# Designing a minibinder against a bacterial BadF-type ATPase

The target is a bacterial ATPase BadF/BadG/BcrA/BcrD type domain-containing protein: MRYALGVDGGNSKTHALVVDESGQSLGFGHSGGGNHQTRGFKAARREIERATGTAIRKASLSKQPLDMGCFCLAGADLPEDYAMLQEAMEDLGLTKTTLIKNDTIAALRAGLTRSWGVVIICGSGFNAAGRAPDGREIVLPGLGPESGDWGGGGMLSQEMIRMVMRAWDGRGKPTLLTQFVLQALQAPSEEVLLSRLYHEEIRRSRLLELVPLLFEAAEAGDEVARELVIQMGSEVGITALAIIRRLGLELEDVEVILGGSVFKGKGSLLLDTINRVVHARAPRARVIKPRFEPVVGAALLALEAMGVNADEQLYKILASTLPERLVITSTGLAPLPGDPNYRMENRA

The starting binder has 92 residues: LDFDRLNDDDADIRAVLDSLSGPGDLLAFNRRFLASIRANGSVDPDDAVNLLYALLEAFEDYYRDDPAYRRAKRLADAYNDEVYDAERAEER

Predicted structure:
């Protein structure tokens, strides 16, 4: 029996998953952020070591190196990052063979039903990647406007505020966003909100919390909110098409995976817009939401690197043995207090 | 909730999360849970670590800057350090 280790080392959390070559999930570990560029190398390595240690112990496999490891790390950007991370992960002695990938590739693989496709990730930022059947990969830089991005939670929250201020001074249409933003930020007026923004009294992370309200307003029929959601959907579609074209997949049944918290927004307007834009140039493409958390993608990449085919039977075993919280499309879980849908439902 | 039987099973995670209304409740839970498991030692340390981080992840997107959330995270991080240090001492 051969064993694989998948690791998803993000900015704020690290997940580790041990699977066997049949696709059975054997152990899971969870720790703090594993990005050496935001935490420092020593702290990031420690968090990776904690999560992997827990996963391996829960699998009862601590005696010998696992056959393959795929470490998908948010800090793996430049060639020197890959070289340094390769050495550091090999030094842990956890795996006979060790692969370093960027964390966007884990998210891509976790959403795919096969080894090729496209992913768009919208959390606070905007990230995109693709793989072709022949193994070519494209990873967009994801550096914000400087790298051509329009979208993600950070930019959406700024646009919401811009629409509120434009409605206030007469440059824009009245909008439900005014009420929603002022209430969420506990500002009695646009004038007070502007003052707090000018004096930098509202943290960026606090502004990110506005994004679910955009979707609520759009679902309530607010024209300004709907236009912004449509613009976001168009940008996602354009980005997916650019990657599809560069990989030569326009005529294929390519999967386009939508990951990250922005795509958890209420209603279908965003997804409908993305579908419309993508299908205009890639009529066989399938826009789908991911089924698994990115660490499952890292485990699948490790399995594939040691020659295991991720066929229908492997996916069935994997899905039935994973911790349920790693299965995104599991409809058995009620919204949780941290979930945008839980808070929206309980605000009424 | 029976702190002595909690682990990282999805049912336990869900039950704990359903009992919490915000980051203040998360902090209170972390304090009580850690005190309980340190007093009687009935919960597997790896299960406890996984549970604590699962709860933090559920709150992080909206509460990462909340003072109660940050304190809850520091408690979980400190316990994780204890488990890590104990495991490395045994490896020697």
């Amino acid at each position: 029996m051969r064993y694989a280790l998948g690791v998803d080392g993000g900015n704020s959390k690290t997940h580790a998953l041990v699977v066997d070559e049949s696709g059975q999930s054997l152990g899971f570990g969870h720790s703090g952020g594993g990005n050496h560029q935001t935490r420092g190398f020593k702290a990031a390595r420690r968090e990776i070591e904690r999560a992997t240690g827990t996963a391996i112990r829960k699998a009862s496999l601590s005696k010998q190196p696992l056959d393959m490891g795929c470490f998908c790390l948010a800090g793996a950007d430049l060639p020197e990052d890959y070289a340094m991370l390769q050495e550091a992960m090999e030094d842990l002695g956890l795996t006979k063979t060790t692969l370093i990938k960027n964390d966007t590739i884990a998210a891509l693989r976790a959403g795919l039903t096969r080894s090729w496709g496209v992913v768009i990730i919208c959390g606070s930022g905007f990230n995109a990647a693709g793989r072709a059947p022949d193994g070519r990969e494209i990873v967009l830089p994801g550096l914000g406007p400087e790298s051509g991005d329009w979208g993600g939670g950070g930019m959406l929250s700024q646009e919401m505020i811009r629409m509120v201020m434009r409605a206030w001074d007469g440059r824009g249409k009245p909008t439900l966003l005014t009420q929603f933003v002022l209430q969420a930020l506990q500002a009695p007026s646009e004038e007070v909100l502007l003052s707090r923004l000018y004096h930098e009294e509202i943290r960026r992370s606090r502004l990110l919390e506005l994004v679910p309200l955009l979707f609520e307003a759009a679902e309530a029929g607010d024209e300004v909110a709907r236009e912004l959601v449509i613009q976001m959907g168009s940008e996602v579609g354009i980005t997916a098409l650019a990657i599809i074209r560069r990989l030569g997949l326009e005529l294929e049944d390519v999967e386009v995976i939508l990951g990250g918290s922005v795509f958890k927004g209420k209603g279908s307007l965003l997804l409908d817009t993305i579908n419309r834009v993508v299908h205009a140039r890639a009529p066989r493409a399938r826009v789908i939401k991911p089924r698994f958390e990115p660490v499952v993608g890292a485990a699948l990449l490790a399995l594939e690197a040691m020659g295991v085919n991720a066929d229908e039977q492997l996916y069935k075993i994997l899905a039935s043995t994973l911790p349920e919280r790693l299965v995104i499309t599991s409809t058995g879980l009620a919204p949780l207090p941290g979930d945008p849908n839980y808070r929206m439902e309980n605000r009424a | 909730l029976d702190f002595d039987r909690l682990n990282d099973d999805d049912a336990d995670i869900r039950a704990v999360l359903d009992s919490l209304s915000g980051p203040g409740d998360l902090l209170a839970f972390n304090r009580r849970f850690l005190a309980s498991i340190r007093a009687n030692g009935s919960v597997d340390p790896d299960d406890a670590v996984n549970l604590l981080y699962a709860l933090l992840e559920a709150f992080e997107d909206y509460y990462r800057d909340d003072p109660a959330y940050r304190r809850a995270k520091r408690l979980a991080d400190a316990y994780n350090d204890e488990v890590y240090d104990a495991e490395r001492a045994e490896e020697r």

All structures and binding effects here come from computer prediction, so treat them as plausible estimates that have not been measured.

Much of the site is positively charged. A target helix presents R46, R50, R57 and K58 to acidic binder side chains. Binder helix 3 also meets the target strand bearing F28 and H30, along with nearby K13 and H15, while binder helix 1 lies against target E324 and R325.

Each variant is made from, and compared with, the best design so far, called the template.

## 1. R14F + Y63R

This pair is predicted to diminish binding, so the starting design remains the template. In helix 1, binder R14 forms a salt bridge with target E324 and rests on target L333. Phenylalanine still touches E324 but cannot pair with its charge. In helix 3, binder Y63 only grazes target E209, and its replacement finds no lasting partner. The lost salt bridge is the likelier cause.

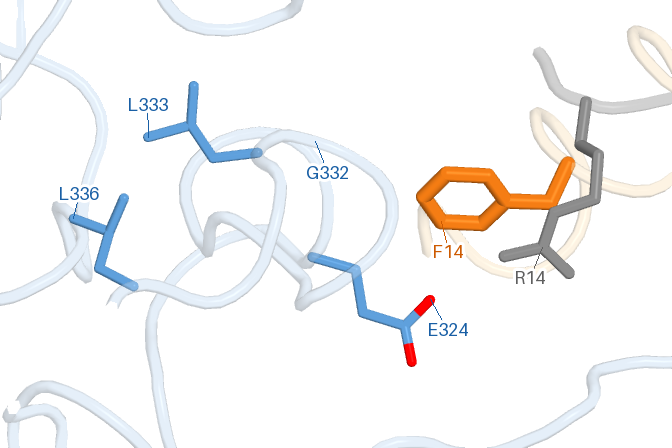
R14F beside target E324 and L333, with the old side chain gray, the new one orange and target residues blue. These views use one predicted model apiece and draw its polar contacts as dashes; some don't hold up in repeat predictions, and the text doesn't count them.

## 2. N50D + D85R

Predicted binding diminishes sharply, and neither swap is kept. Binder N50, in helix 3, hydrogen-bonds to the backbone of target F28 and H30; binder D85, in helix 4, pairs with target R46. The variant cannot be placed reliably, so we must reason from the old contacts. Aspartate lacks asparagine's hydrogen-bond donor, and arginine at 85 would probably repel R46.

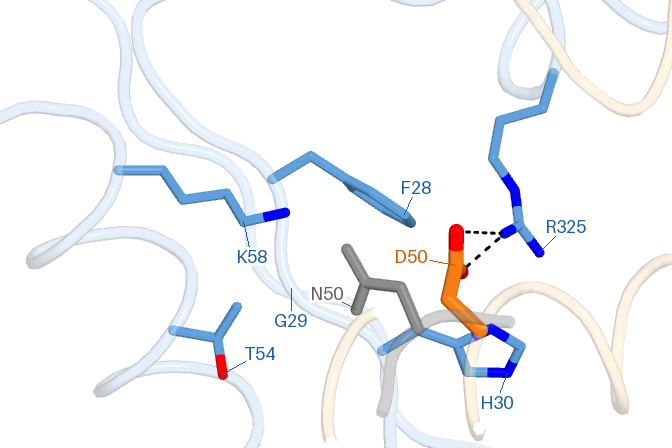
N50D near target F28, G29 and H30.

## 3. D10S + D81P

These swaps are predicted to diminish binding greatly and are dropped. Binder D10, in helix 1, hydrogen-bonds to the backbone of target E324 and R325, while binder D81, in helix 4, bridges target R46 and R50. No dependable complex emerges. Serine may be too short to reach the backbone, and proline both removes a charge and risks kinking helix 4.

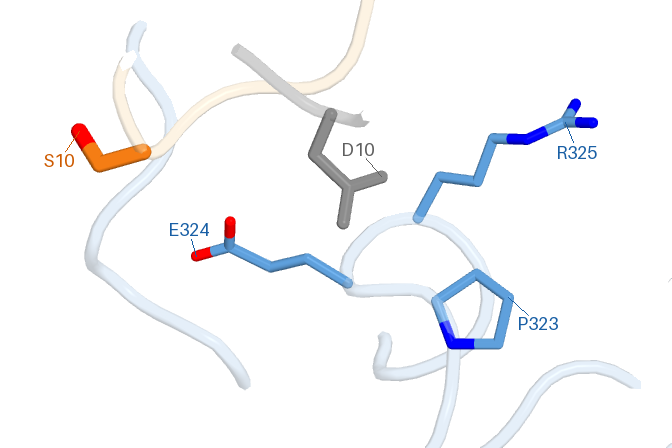
D10S overlaid on the template's pose, by target P323, E324 and R325.

## 4. D8H + D18E + D46E

The prediction is much diminished binding, leaving the template unchanged. Binder D8, in a loop, forms a salt bridge with target K58. Binder D46, in helix 3, pairs with target R57 and lies against T54 and K58, whereas binder D18, in helix 1, has no stable contact. The new arrangement is uncertain. Histidine gives up a negative charge, and glutamate at 46, though still acidic, may be too long for the spot.

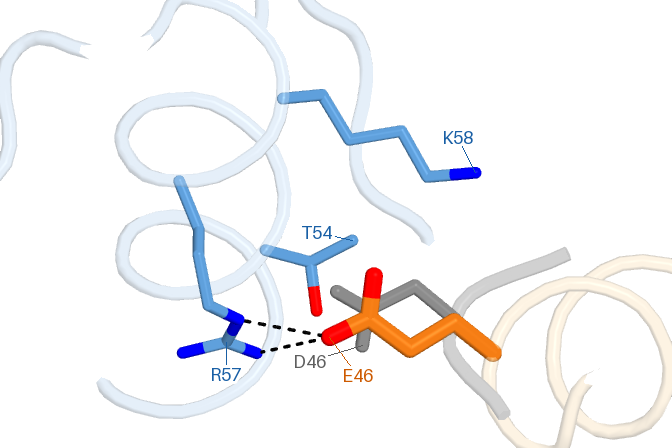
D46E with target T54, R57 and K58.

## 5. R14V + D65N

Binding is expected to diminish steeply, so the template stands. Valine cannot reproduce the salt bridge from binder R14 to target E324. Binder D65, in a loop, sits against target R203 and hydrogen-bonds to target S205, and neutralizing it may weaken its attraction to that arginine. With no trustworthy placement of the variant, both explanations remain tentative.

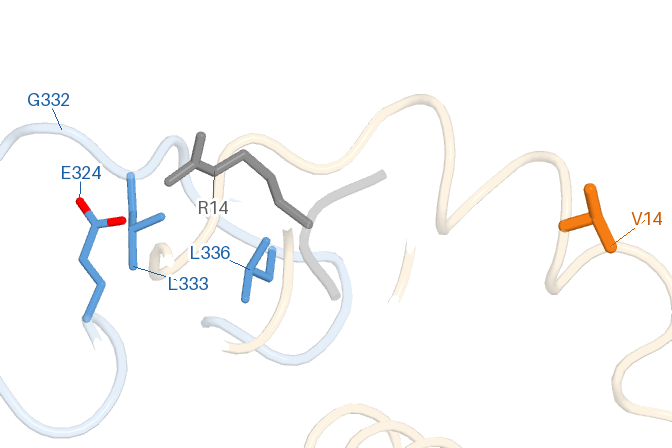
R14V superimposed on the template's pose, near target E324 and L333.

## 6. N50Y + E87F

Together these are predicted to diminish binding severely, and both are discarded. Tyrosine replaces the compact amide that links binder position 50 to the backbone of target F28 and H30. In helix 4, phenylalanine replaces an acid lying against target R57. Where the rings would settle is unresolved, but tyrosine seems poorly shaped to preserve those backbone hydrogen bonds.

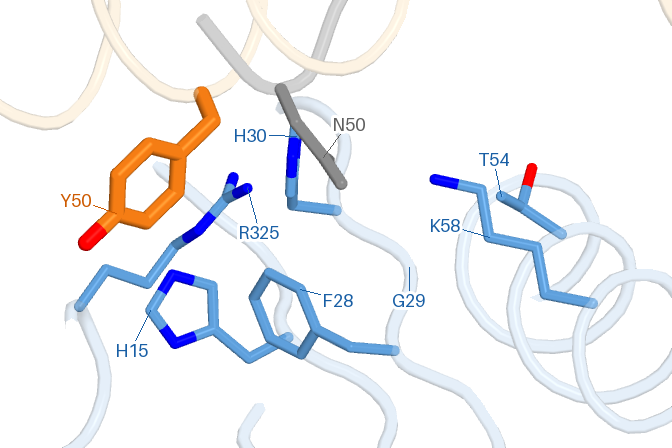
N50Y among target F28, H30, T54 and K58.

## 7. Y53H + E57R

Computed binding is greatly diminished, and the template is retained. Both positions lie in binder helix 3. Y53 covers target H30 and S31, while E57 forms salt bridges with target K13 and R325 and a hydrogen bond with target H15. The variant has no well-defined docking position. Charge reversal plausibly brings repulsion from K13 and R325, outweighing any benefit from nearby target E293, and histidine offers less packing surface than tyrosine.

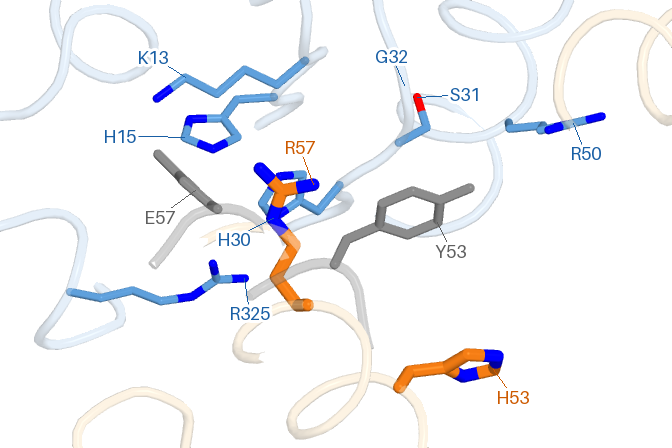
Y53H + E57R laid onto the template's pose, with target K13, H15, H30, S31 and R325.

## 8. R14M + A54L

This combination is predicted to diminish binding heavily and is set aside. Methionine keeps much of binder R14's length but lacks the charge that pairs with target E324. Binder A54, in helix 3, nestles against target R325, where leucine may be too bulky. Crowding is only an inference, since the bound geometry is unclear.

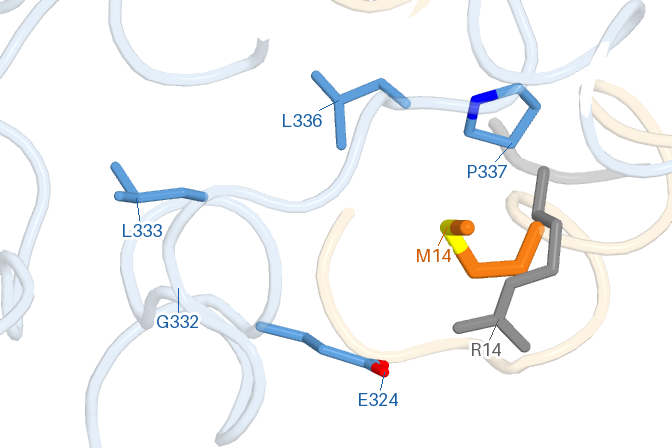
R14M next to target E324, L333 and L336.

## 9. D10T + E57P + R64K

Predicted binding diminishes by a wide margin, so nothing carries forward. Proline removes the acid that binder E57 offers target K13, H15 and R325, and may distort helix 3. Threonine may not preserve binder D10's bonds to the backbone of target E324 and R325. Binder loop residue R64 merely brushes target S205, making its swap the least likely cause, although no reliable complex is available to check.

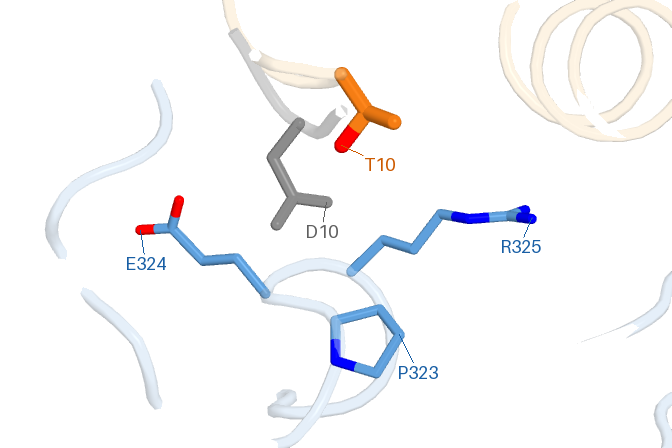
D10T placed on the template's pose, alongside target P323, E324 and R325.

## 10. F59V + D77N

The pair is predicted to diminish binding substantially and is not adopted. Binder F59, in helix 3, leans on target P337; binder D77, in helix 4, just reaches target R50. The variant's position is unsettled. Valine may lose the packing of ring against proline, and asparagine removes a charge near a basic patch, but these modest contacts do not fully explain so large an effect.

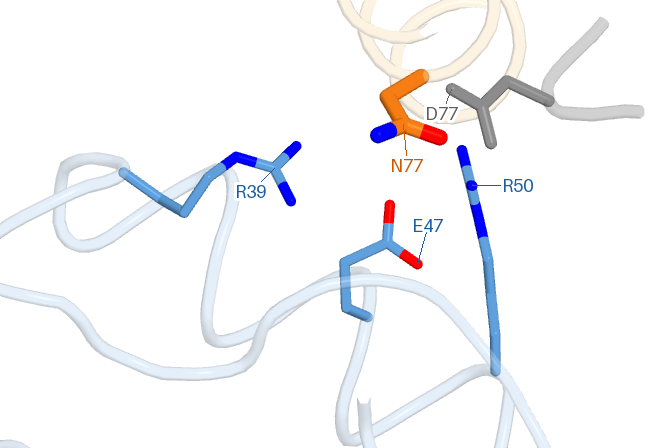
D77N overlaid on the template's pose, near target R39, E47 and R50.

## 11. A58V + Y62F + D81N

Modelled binding diminishes drastically, and the template stays. In binder helix 3, A58 has no regular target partner, while Y62 lies against target E209, P212, G338 and P340. The new contacts cannot be read with confidence. Phenylalanine keeps the ring, so suspicion falls more on D81N, which forfeits salt bridges to target R46 and R50. Valine's weaker preference for helices could also contribute.

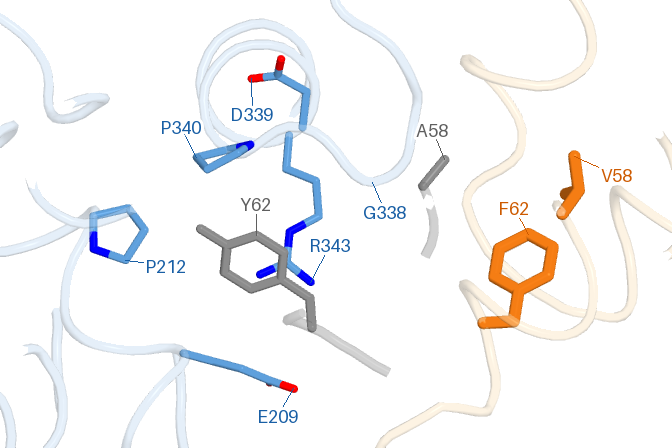
A58V + Y62F superimposed on the template's pose, with target E209, P212, G338 and P340.

## 12. L17A + Y53R

These swaps are expected to diminish binding markedly, and neither is retained. Binder L17, in helix 1, makes only glancing contact with target L336. Binder Y53 supplies a flat ring against target H30 and S31, and arginine would trade that for a positive charge near a basic surface. That exchange may be the larger cost, though the variant yields no clear binding mode.

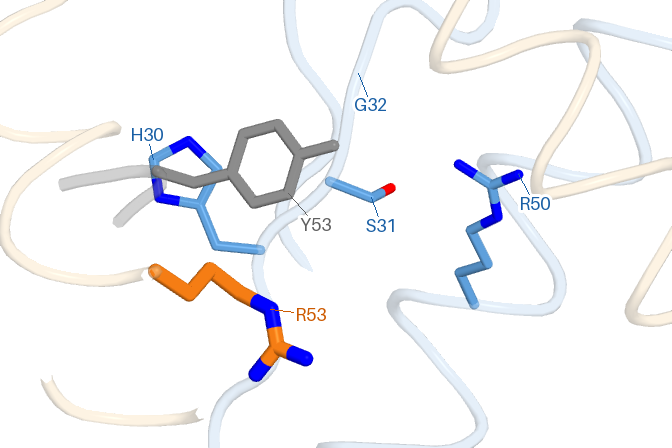
Y53R laid onto the template's pose, by target H30, S31 and R50.

## 13. A54S + Y62R + N80S

This trio is predicted to boost binding greatly and becomes the template. Where binder A54 simply touches target R325, S54 hydrogen-bonds to it. In helix 4, S80 keeps N80's contact with target R50 and adds a hydrogen bond. Binder R62 gives up the tyrosine's broad packing and only skims target E209.

The binder also shifts, gaining hydrogen bonds from its D46 to target T54 and from its E57 to target H30. Small hydroxyl side chains plausibly suit the target's arginines, and losing the ring may permit the shift. No single swap can take the credit.

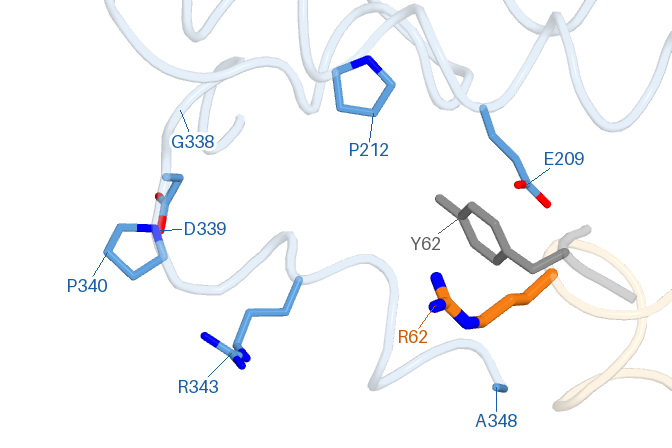
Y62R amid target E209, P212, G338, D339 and P340.

## 14. E57K + A58G + Y63M

Against the new template, binding is predicted to diminish sharply, so these helix 3 swaps are dropped. Binder E57 now pairs with target K13 and hydrogen-bonds to target H15 and H30. Binder A58 scarcely meets target R347, and binder Y63 has no consistent contact. The variant cannot be docked convincingly. Lysine probably repels K13, and glycine may loosen the helix.

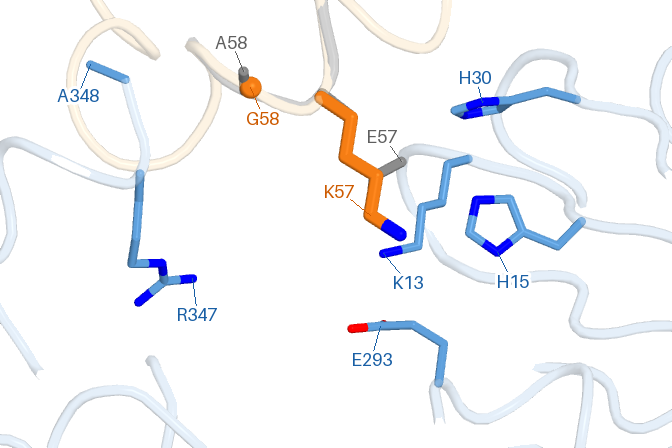
E57K + A58G overlaid on the template's pose, with target K13, H15, H30 and R347.

## 15. E87H + R88K

These helix 4 swaps are predicted to boost binding, and both are kept. In the template, binder E87 forms a salt bridge with target R57; histidine stays against that arginine and hydrogen-bonds to it instead. Binder K88 preserves R88's salt bridge with target E49. Both polar links survive, but the contacts do not reveal why the new pair is favored.

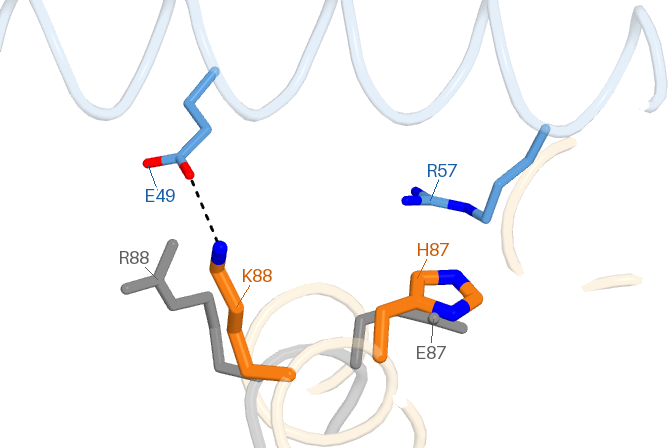
E87H + R88K with target E49 and R57.

## The final design and its lessons

The best design is variant 15, carrying A54S + Y62R + N80S + E87H + R88K: LDFDRLNDDDADIRAVLDSLSGPGDLLAFNRRFLASIRANGSVDPDDAVNLLYSLLEAFEDRYRDDPAYRRAKRLADAYSDEVYDAHKAEER

It is predicted to bind far better than the start, and its interface is modelled with confidence. In this complex, binder R62 forms a salt bridge with target D339, and binder F59, R62 and Y63 gather around target L336.

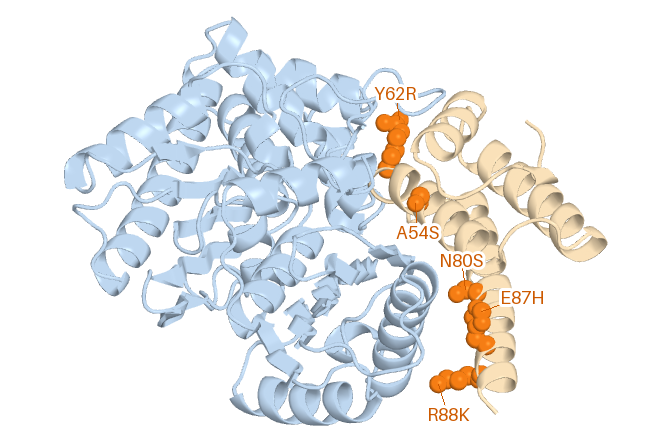
The whole final complex, with the target pale blue, the binder pale orange and side chains that differ from the start as orange spheres.

The predictions favor acids facing the target's basic helix: binder D8 and D47 for target K58, D46 for target R57, D81 for target R46 and R50, and D85 for target R46. They also favor keeping binder E57 against target K13, H15 and H30. Positive charge belongs where an acid awaits, with binder R14, R62 and K88 meeting target E324, D339 and E49, respectively.

Compact polar side chains supply further hydrogen bonds: binder D10 and N50 to the target backbone, and H87 to target R57. Serines at binder positions 54 and 80 accompany the largest predicted gain, although their hydrogen bonds are not evident in the final complex. Binder rings Y53, F59 and Y84 provide packing.

The predictions disfavor reversing or removing the charge at binder positions 57, 81 and 85, neutralizing 14, adding bulk at 50 or 54, and putting proline into the interface helices. Because every variant combines swaps, these preferences are inferred from patterns and remain unproven for any single position.